Changes to a minibinder against a Microbacterium nucleotidyltransferase domain protein

The target is the polymerase beta nucleotidyltransferase domain-containing protein of Microbacterium sp. Root553, possibly just one domain of it.

Target sequence: MFASSVNRGVIWDNFEDLVAELQRILPVAYVWIAGSFITNKPEPDDLDLVFWCEDRFVQAVSDPRDMMMLQVIAQNQLRQATGLRLDTRIAHWHVHAEAASKRTPAHDAYVSARGYWDDFWLRRRSGAKTDPPVRSDALPRAGYLEIMLDGVDVL

Starting binder, 69 residues: RRRYRLYFRLRIYKDDDDYYTVYFRLRDRFGNLVRFDDGYYSVRLSREELFLLLRYGPDFLFYYFYFIR

Backbone model:
């Protein structure tokens, strides 16, 4: 009926190890996962990840080794540095207690990041990577999944 | 035969090393949420069942609810 996938098992083990290491550094509210890993492809090559970390916790990280690890993850350099089959980004979420109409730069940045990644992961390219973009590429026919990690109630 | 689509944002909680609780919504073929109290369904899956969900999407959920549960 449903086939097993060796690559998914290996990639997921690496993902869980990365989550544990990242959580050692700072709280991670949730992660968005996307790409061929969550499609019908028999054996995906990697897992695409956006880790959502609250801005105040990111700014509080001061240990130089931890800062380096965050930079590697945020700049998608983990595969080059370690060979792990994970494509990673860090996005900052922000607690905005005021009504949305009372705009602040931090709230605007957060809303913009959510819109950017939502749009990015909903798109599905119809042609070759080098082809000019067409309207159908931007239709929201793909998707992503949200996995709750530490959640949003961390004090 | 009615096809439902999984809402794009699953919420997955790791309960322990072996199990995950998954919350999700269903939409009908017109894009409307299937009516349900509070609007969410939940299922507790083993790691291997989670992989099947992630790979096969709603086809696995329909199979799970009709044949496993």
């Amino acid at each position: 009926m449903f086939a097993s996938s060796v690559n998914r098992g290996v990639i997921w083990d690496n993902f869980e190890d990365l989550v544990a290491e990242l959580q050692r550094i700072l709280p991670v509210a949730y992660v968005w996962i996307a790409g061929s890993f969550i499609t019908n492809k028999p054996e995906p090559d990697d897992l695409d990840l956006v880790f959502w970390c609250e801005d105040r916790f990111v700014q509080a990280v001061s240990d130089p080794r931890d800062m380096m690890m965050l930079q590697v993850i945020a700049q998608n350099q983990l595969r080059q540095a370690t060979g792990l089959r994970l494509d990673t980004r860090i996005a900052h979420w922000h607690v905005h207690a005021e009504a949305a109409s009372k705009r602040t730069p931090a709230h605007d940045a957060y809303v913009s990041a959510r819109g950017y990644w939502d749009d990015f992961w909903l798109r599905r390219r119809s042609g070759a990577k080098t082809d000019p973009p067409v309207r159908s590429d931007a239709l929201p026919r793909a998707g992503y999944l949200e996995i709750m990690l530490d959640g949003v109630d961390v004090l | 035969r009615r096809r439902y689509r999984l809402y794009f944002r699953l919420r997955i909680y790791k309960d322990d090393d072996d199990y995950y609780t998954v919350y999700f919504r269903l939409r009908d073929r017109f894009g409307n949420l299937v009516r349900f109290d509070d609007g969410y369904y939940s299922v507790r899956l083993s790691r291997e069942e989670l992989f099947l969900l992630l790979r096969y999407g709603p086809d696995f959920l329909f199979y799970y609810f009709y044949f496993i549960r």

Every structure and effect on binding described here is a model's prediction, and none has been measured.

Design 1. When you put R55Q into the starting binder, predicted affinity holds. The change removes a positive charge from the binder's first helix. Neither version settles into a reliable position on the target, so there are no contacts to compare. The starting sequence remains the template, the best design so far, on which the next change is made.

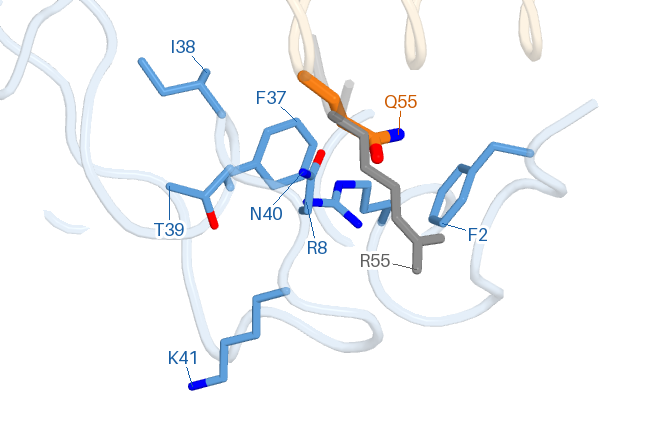
R55Q near target R8, F37 and N40, with the old side chain in gray, the new one in orange and target residues in blue. Here and below, any dashes link polar atoms that lie close in one sampled model; the description keeps to bonds found in a majority of the models.

Design 2. Predicted affinity with R9M and Y56D: a decline from the template. The binder loses a positive charge on its first strand and trades an aromatic ring for an acid on its first helix. Its placement stays uncertain, leaving the loss unexplained, and neither change is kept.

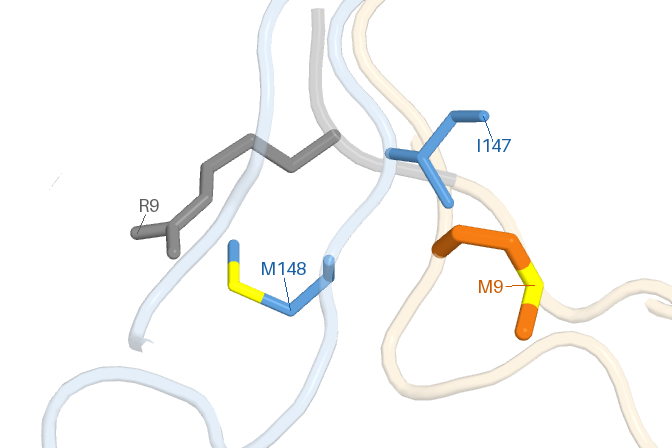
R9M beside target I147 and M148, with the old binder laid onto the new pose.

Design 3. The modelled interaction between the target and the R47K variant suffers. Lysine keeps the charge at this first-helix position but offers fewer hydrogen-bonding groups than arginine. Without a dependable pose for either binder, there is no telling whether that matters here. R47 stays.

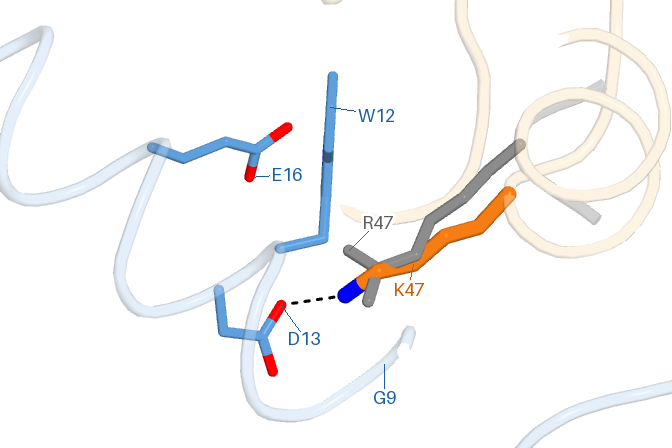
R47K with target G9, W12, D13 and E16.

Design 4. When R55K and D59L go in together, expected affinity falls. One swaps basic residues on the first helix, and the other makes an acidic site on the second helix hydrophobic. The binder still has no well-defined place on the target, and the pair is dropped.

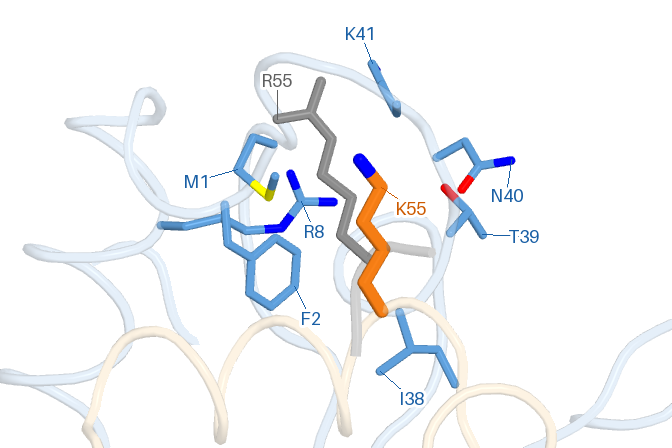
R55K near target F2, R8, I38 and N40.

Design 5. Computed affinity with L54V and Y63N: lower than the template's. Both changes shrink a side chain, one in each binder helix, and both new residues are less suited to helices. That could contribute, but the docking is too uncertain to supply an explanation. The template is unchanged.

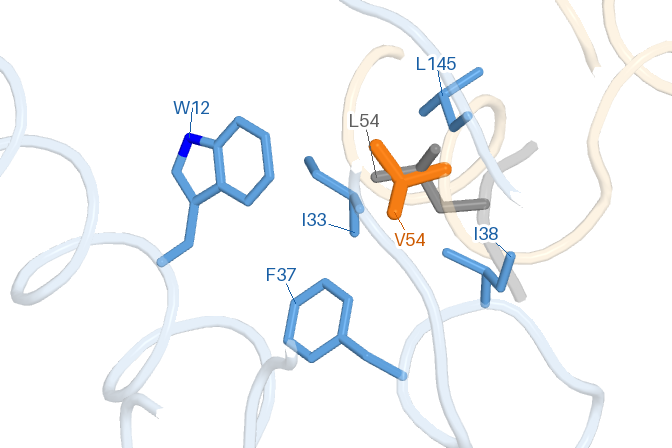
L54V with target W12, I33, F37, I38 and L145.

Design 6. The predicted interaction suffers in the L10D, R47E variant. An acid replaces a hydrophobic residue on the binder's first strand, and the charge at position 47 is reversed. No trustworthy pose emerges to show which change is costly, and both are set aside.

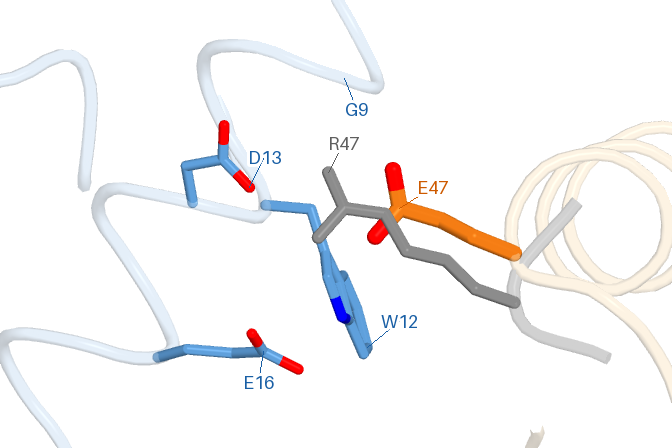
R47E with target G9, W12, D13 and E16.

Design 7. Putting L10F and R55P into the binder leaves predicted affinity about where it was. Proline usually disturbs a helix, but a template with no settled interface may have little to lose, so this is weak evidence of tolerance. The variant is equally unsettled and is not adopted.

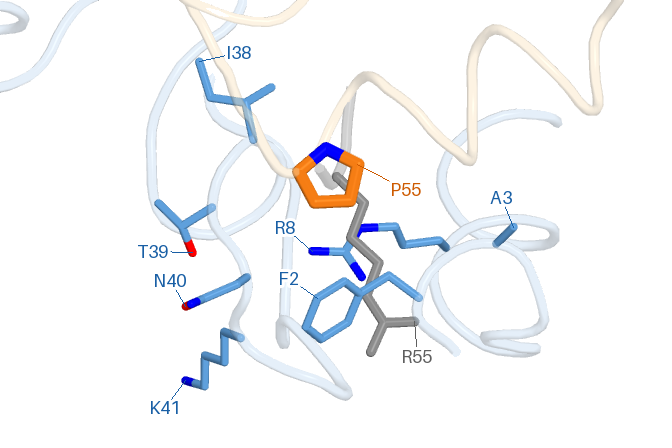
R55P near target F2, R8, I38 and N40.

Design 8. Expected affinity with L54F: no real departure from the template. The variant does, however, take up a defined pose. Its new ring, on the first helix, rests against target W12, I33, F37, I38 and L145, a hydrophobic patch that is chemically a good match for phenylalanine. These contacts bring no clear overall gain, so the starting sequence is still the template.

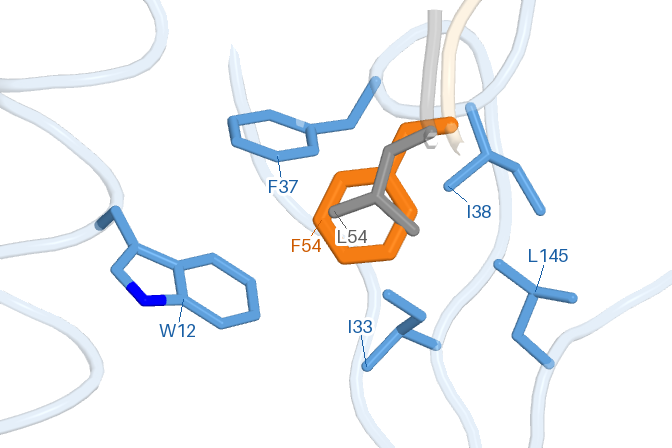
L54F among target W12, I33, F37, I38 and L145.

Design 9. The modelled interaction between the target and the I12K, R55Q variant benefits. Where the template had no reliable pose, binder K12 now lies against target L149 and makes a backbone-to-backbone hydrogen bond with M148, pairing the binder's first strand with a target strand. Binder Q55 touches and hydrogen-bonds to target R8, plausibly an easier neighbor for a neutral amide than for another arginine. Since R55Q alone made no difference in design 1, the gain presumably comes from I12K or from the combination. A backbone bond does not require lysine, so the reason for that residue is unclear. This design becomes the template.

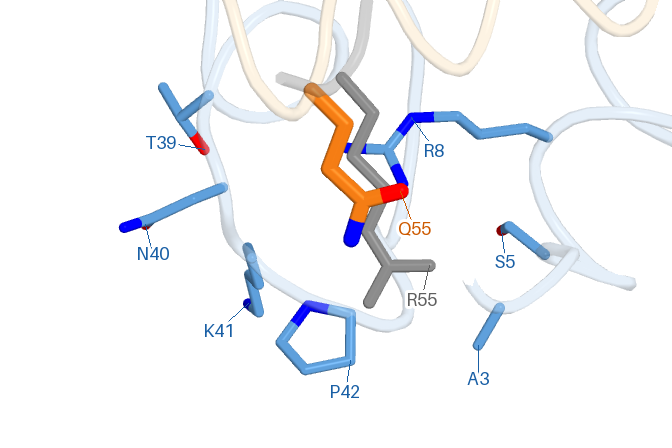
R55Q with target A3, S5, R8 and N40.

Design 10. When you put R47P and Q55R into this template, predicted affinity falls steeply and the defined pose is lost. Binder R47 had formed salt bridges with target D13 and E16, lain against W12 and hydrogen-bonded to the backbone of G9. Proline has neither the charge nor the reach for this, and may distort the helix. Meanwhile, arginine at 55 brings a positive charge back to where glutamine had bonded to target R8. Either change could do harm, and neither is kept.

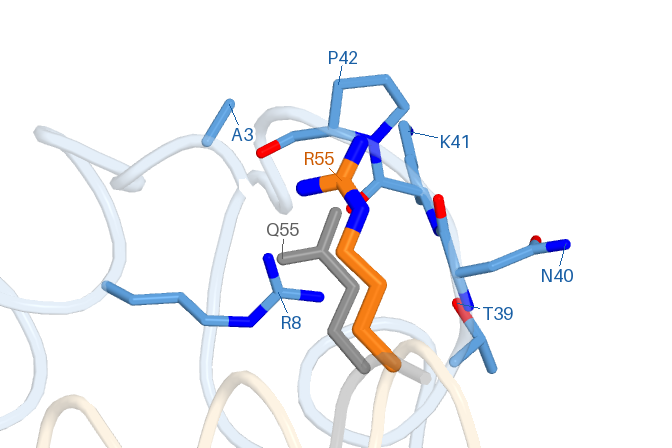
Q55R near target A3, R8 and N40, with the variant laid onto the earlier design's pose.

Design 11. Computed affinity with R11P and F51S: far below the template's, with no dependable pose. On the first strand, binder R11 had covered target M148 and formed a salt bridge with D153. On the first helix, F51 had nestled against target R8, G9, W12 and F37. Proline removes the charge and fits poorly in a strand, while serine gives up most of the hydrophobic surface. With both regions altered at once, the loss cannot be divided between them. The template stands.

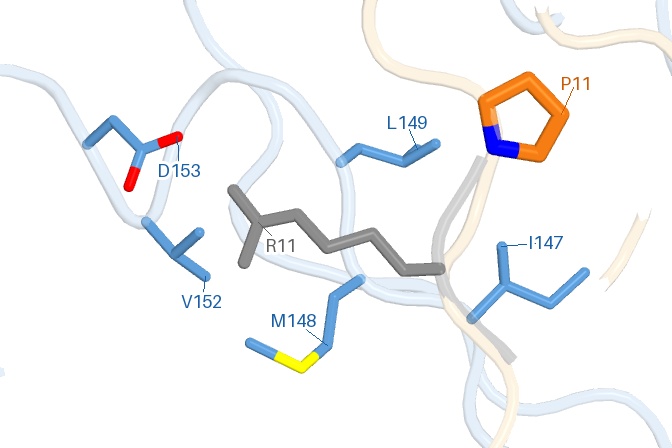
R11P near target M148, L149 and D153, with the variant laid onto the earlier design's pose.

Design 12. The predicted interaction of the Y20L variant with the target suffers badly. Binder Y20, on the second strand, had leaned on target W12 and hydrogen-bonded to both W12 and E16. Leucine is hydrophobic but has no ring or hydroxyl, and with it the binder's placement becomes uncertain. This single change suggests that the site needs tyrosine's combination of aromatic surface and a polar tip. Y20 is retained.

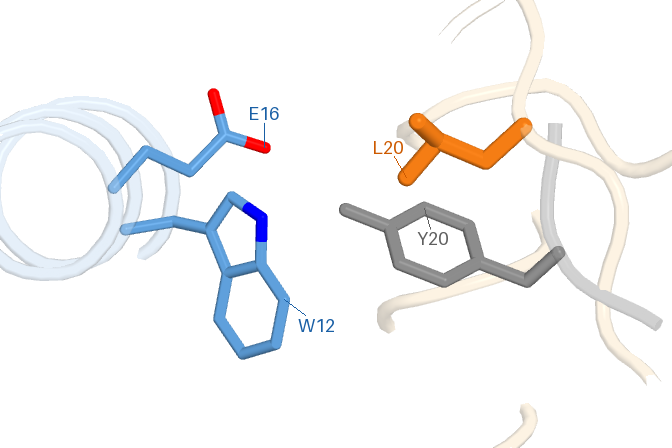
Y20L beside target W12 and E16.

Design 13. When F51L and L54F go in together, expected affinity rises sharply. Binder L54 had reached only target F37 and L145, whereas F54 also meets W12, I33 and I38. About a helical turn away, L51 keeps the old ring's contacts with target R8, W12 and F37 but leaves G9. Binder R47 also loses its salt bridge to E16. Moving the ring from 51 to 54 seems to fill the hydrophobic patch better. Still, L54F alone gave no gain in the starting binder, and F51L is untested alone, so the credit belongs to the pair in this background. Both enter the template.

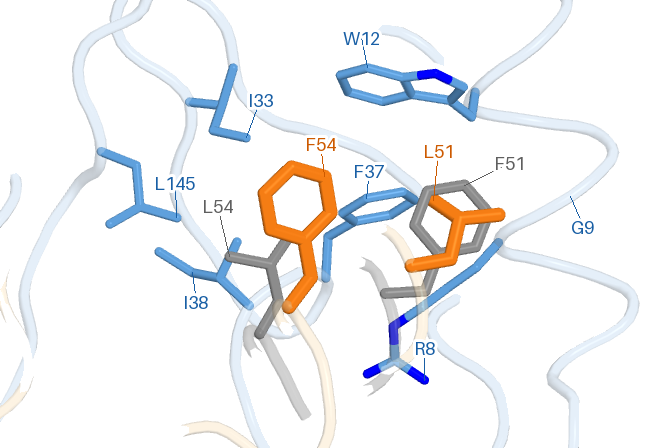
F51L and L54F with target R8, G9, W12, I33, F37, I38 and L145.

Design 14. Predicted affinity with Q55L: a decline from the template. Leucine still touches target R8 and N40, as glutamine did, but cannot hydrogen-bond to R8. The likely cost is a nonpolar group left among polar neighbors with that bond gone. Q55 stays.

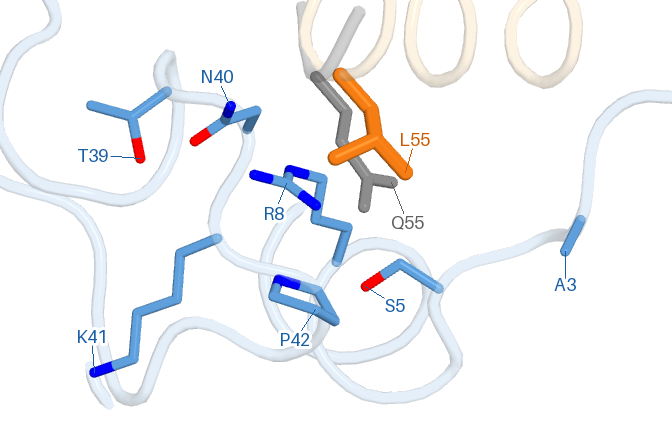
Q55L with target A3, S5, R8 and N40.

Design 15. The modelled interaction suffers heavily in the F8G, L10Y variant, and the binder shifts on the target. Both changes lie on the first strand. Binder F8 had rested on target L145, while glycine only grazes M148. Binder L10 had lain against I147 and paired its backbone with M148, while tyrosine sits against L149 instead. The backbone bond from binder K12 to M148 also goes, as does L51's contact with F37. A flexible glycine, a bulkier tyrosine or both may unseat the strand. Neither is carried forward.

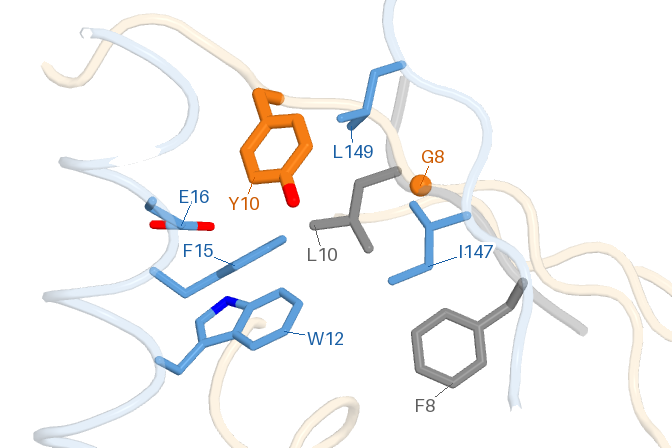
L10Y and F8G with target W12, F15, E16, I147 and L149, the old binder laid onto the new pose.

Design 16. When you put F8Y into the binder, predicted affinity rises. Tyrosine rests on target L145 just as phenylalanine did, and its hydroxyl gains no evident partner on the target. The contacts therefore do not explain the improvement, although a more polar ring might suit a partly exposed site. Y8 joins the template.

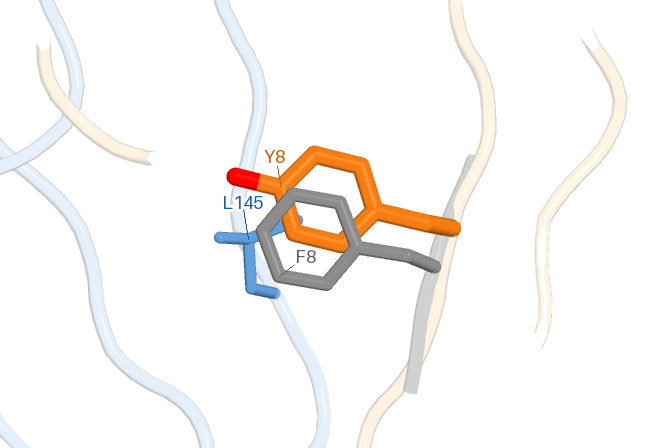
F8Y beside target L145.

Design 17. Expected affinity with R11S: a large drop from the template. Binder R11 had stretched across target M148, hydrogen-bonded to the backbone of L149 and formed salt bridges with D150 and D153. Serine merely brushes M148. Elsewhere, the backbone bond between binder K14 and target D150 disappears, along with L51's contact with R8. This acidic corner appears to need a long, positive side chain, a reading that also fits design 11. R11 is kept.

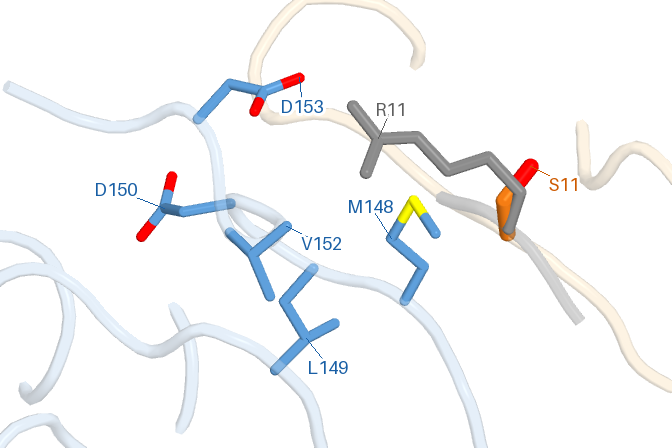
R11S with target M148, L149, D150 and D153.

Design 18. The computed interaction between the target and the R47K variant is essentially unaffected. Lysine preserves the contact with target W12 and the salt bridge to D13, losing only the hydrogen bond to the G9 backbone. In this pose, length and positive charge seem sufficient. The same change was unfavorable in design 3, before the binder had a settled pose, so the tolerance depends on the background. With nothing gained, the template keeps R47.

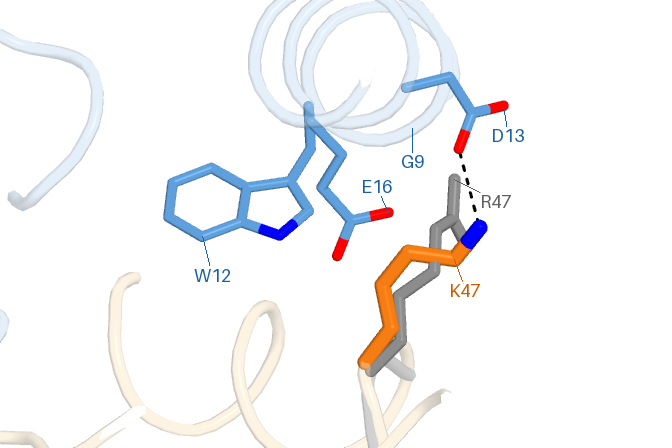
R47K with target G9, W12, D13 and E16.

Design 19. When R9S and Y56E go in together, predicted affinity falls. Binder R9 had only skimmed target E146 and M148, and serine still skims E146. Binder E56 keeps tyrosine's contact with target F2 but loses its hydrogen bond to the A3 backbone. Binder Q55 picks up a bond to that backbone, and K14 gains a salt bridge to D150. However, R11 loses its bond to L149 and its salt bridges to D150 and D153. That disruption may outweigh the gains, though it cannot be traced to either change alone. The pair is dropped.

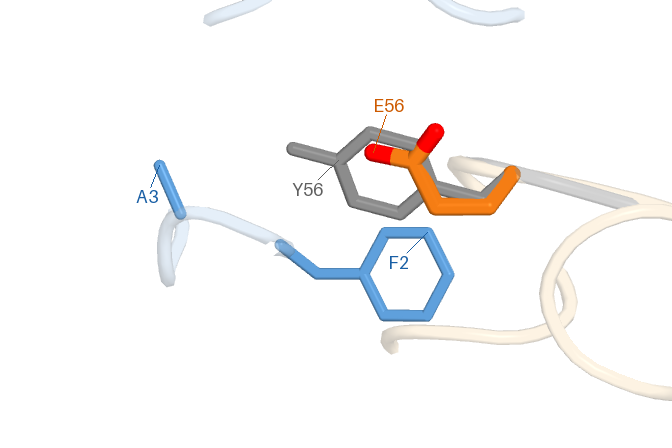
Y56E beside target F2 and A3.

The best design overall is design 16, which carries F8Y, I12K, F51L, L54F and R55Q. It has a confidently modelled interface and is predicted to bind far better than the starting binder.

Final sequence: RRRYRLYYRLRKYKDDDDYYTVYFRLRDRFGNLVRFDDGYYSVRLSREELLLLFQYGPDFLFYYFYFIR

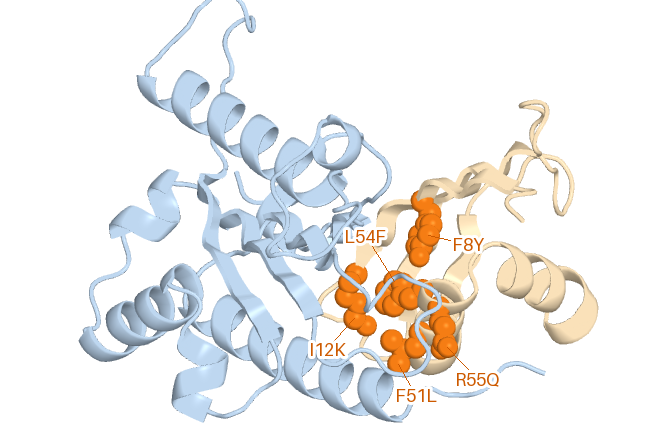
The whole final complex, with the target in pale blue, the binder in pale orange and side chains that differ from the start as orange spheres.

The predictions favor a binder that pairs a strand with the target's E146 to M148 segment and lays a helix over the hydrophobic patch around W12 and F37. On the strand, binder L10 and K12 supply the backbone pairing while their side chains cover target I147 and L149. Position 8 does better with tyrosine than with phenylalanine against L145. Position 11 calls for a long, positive side chain, here arginine, to reach target D150 and D153. On the second strand, tyrosine is favored at 20, where it both packs against W12 and hydrogen-bonds to W12 and E16.

On the first helix, the favored arrangement is leucine at 51 together with phenylalanine at 54, the ring contacting target W12, I33, F37, I38 and L145. Position 47 accepts arginine or lysine opposite D13 once the pose is established, and position 55 suits a neutral hydrogen-bonding residue such as glutamine beside R8. Binder L52, Y56, D59, F60 and Y63 gather around target F2, although no single change tests their importance.

The clearest things to avoid are serine at 11, leucine at 20 and leucine at 55, each of which removes polar contacts and lowers predicted affinity by itself. Proline at 11 or 47, serine at 51, glycine at 8, tyrosine at 10 and an acid at 56 also warrant caution, though each appears only alongside another change.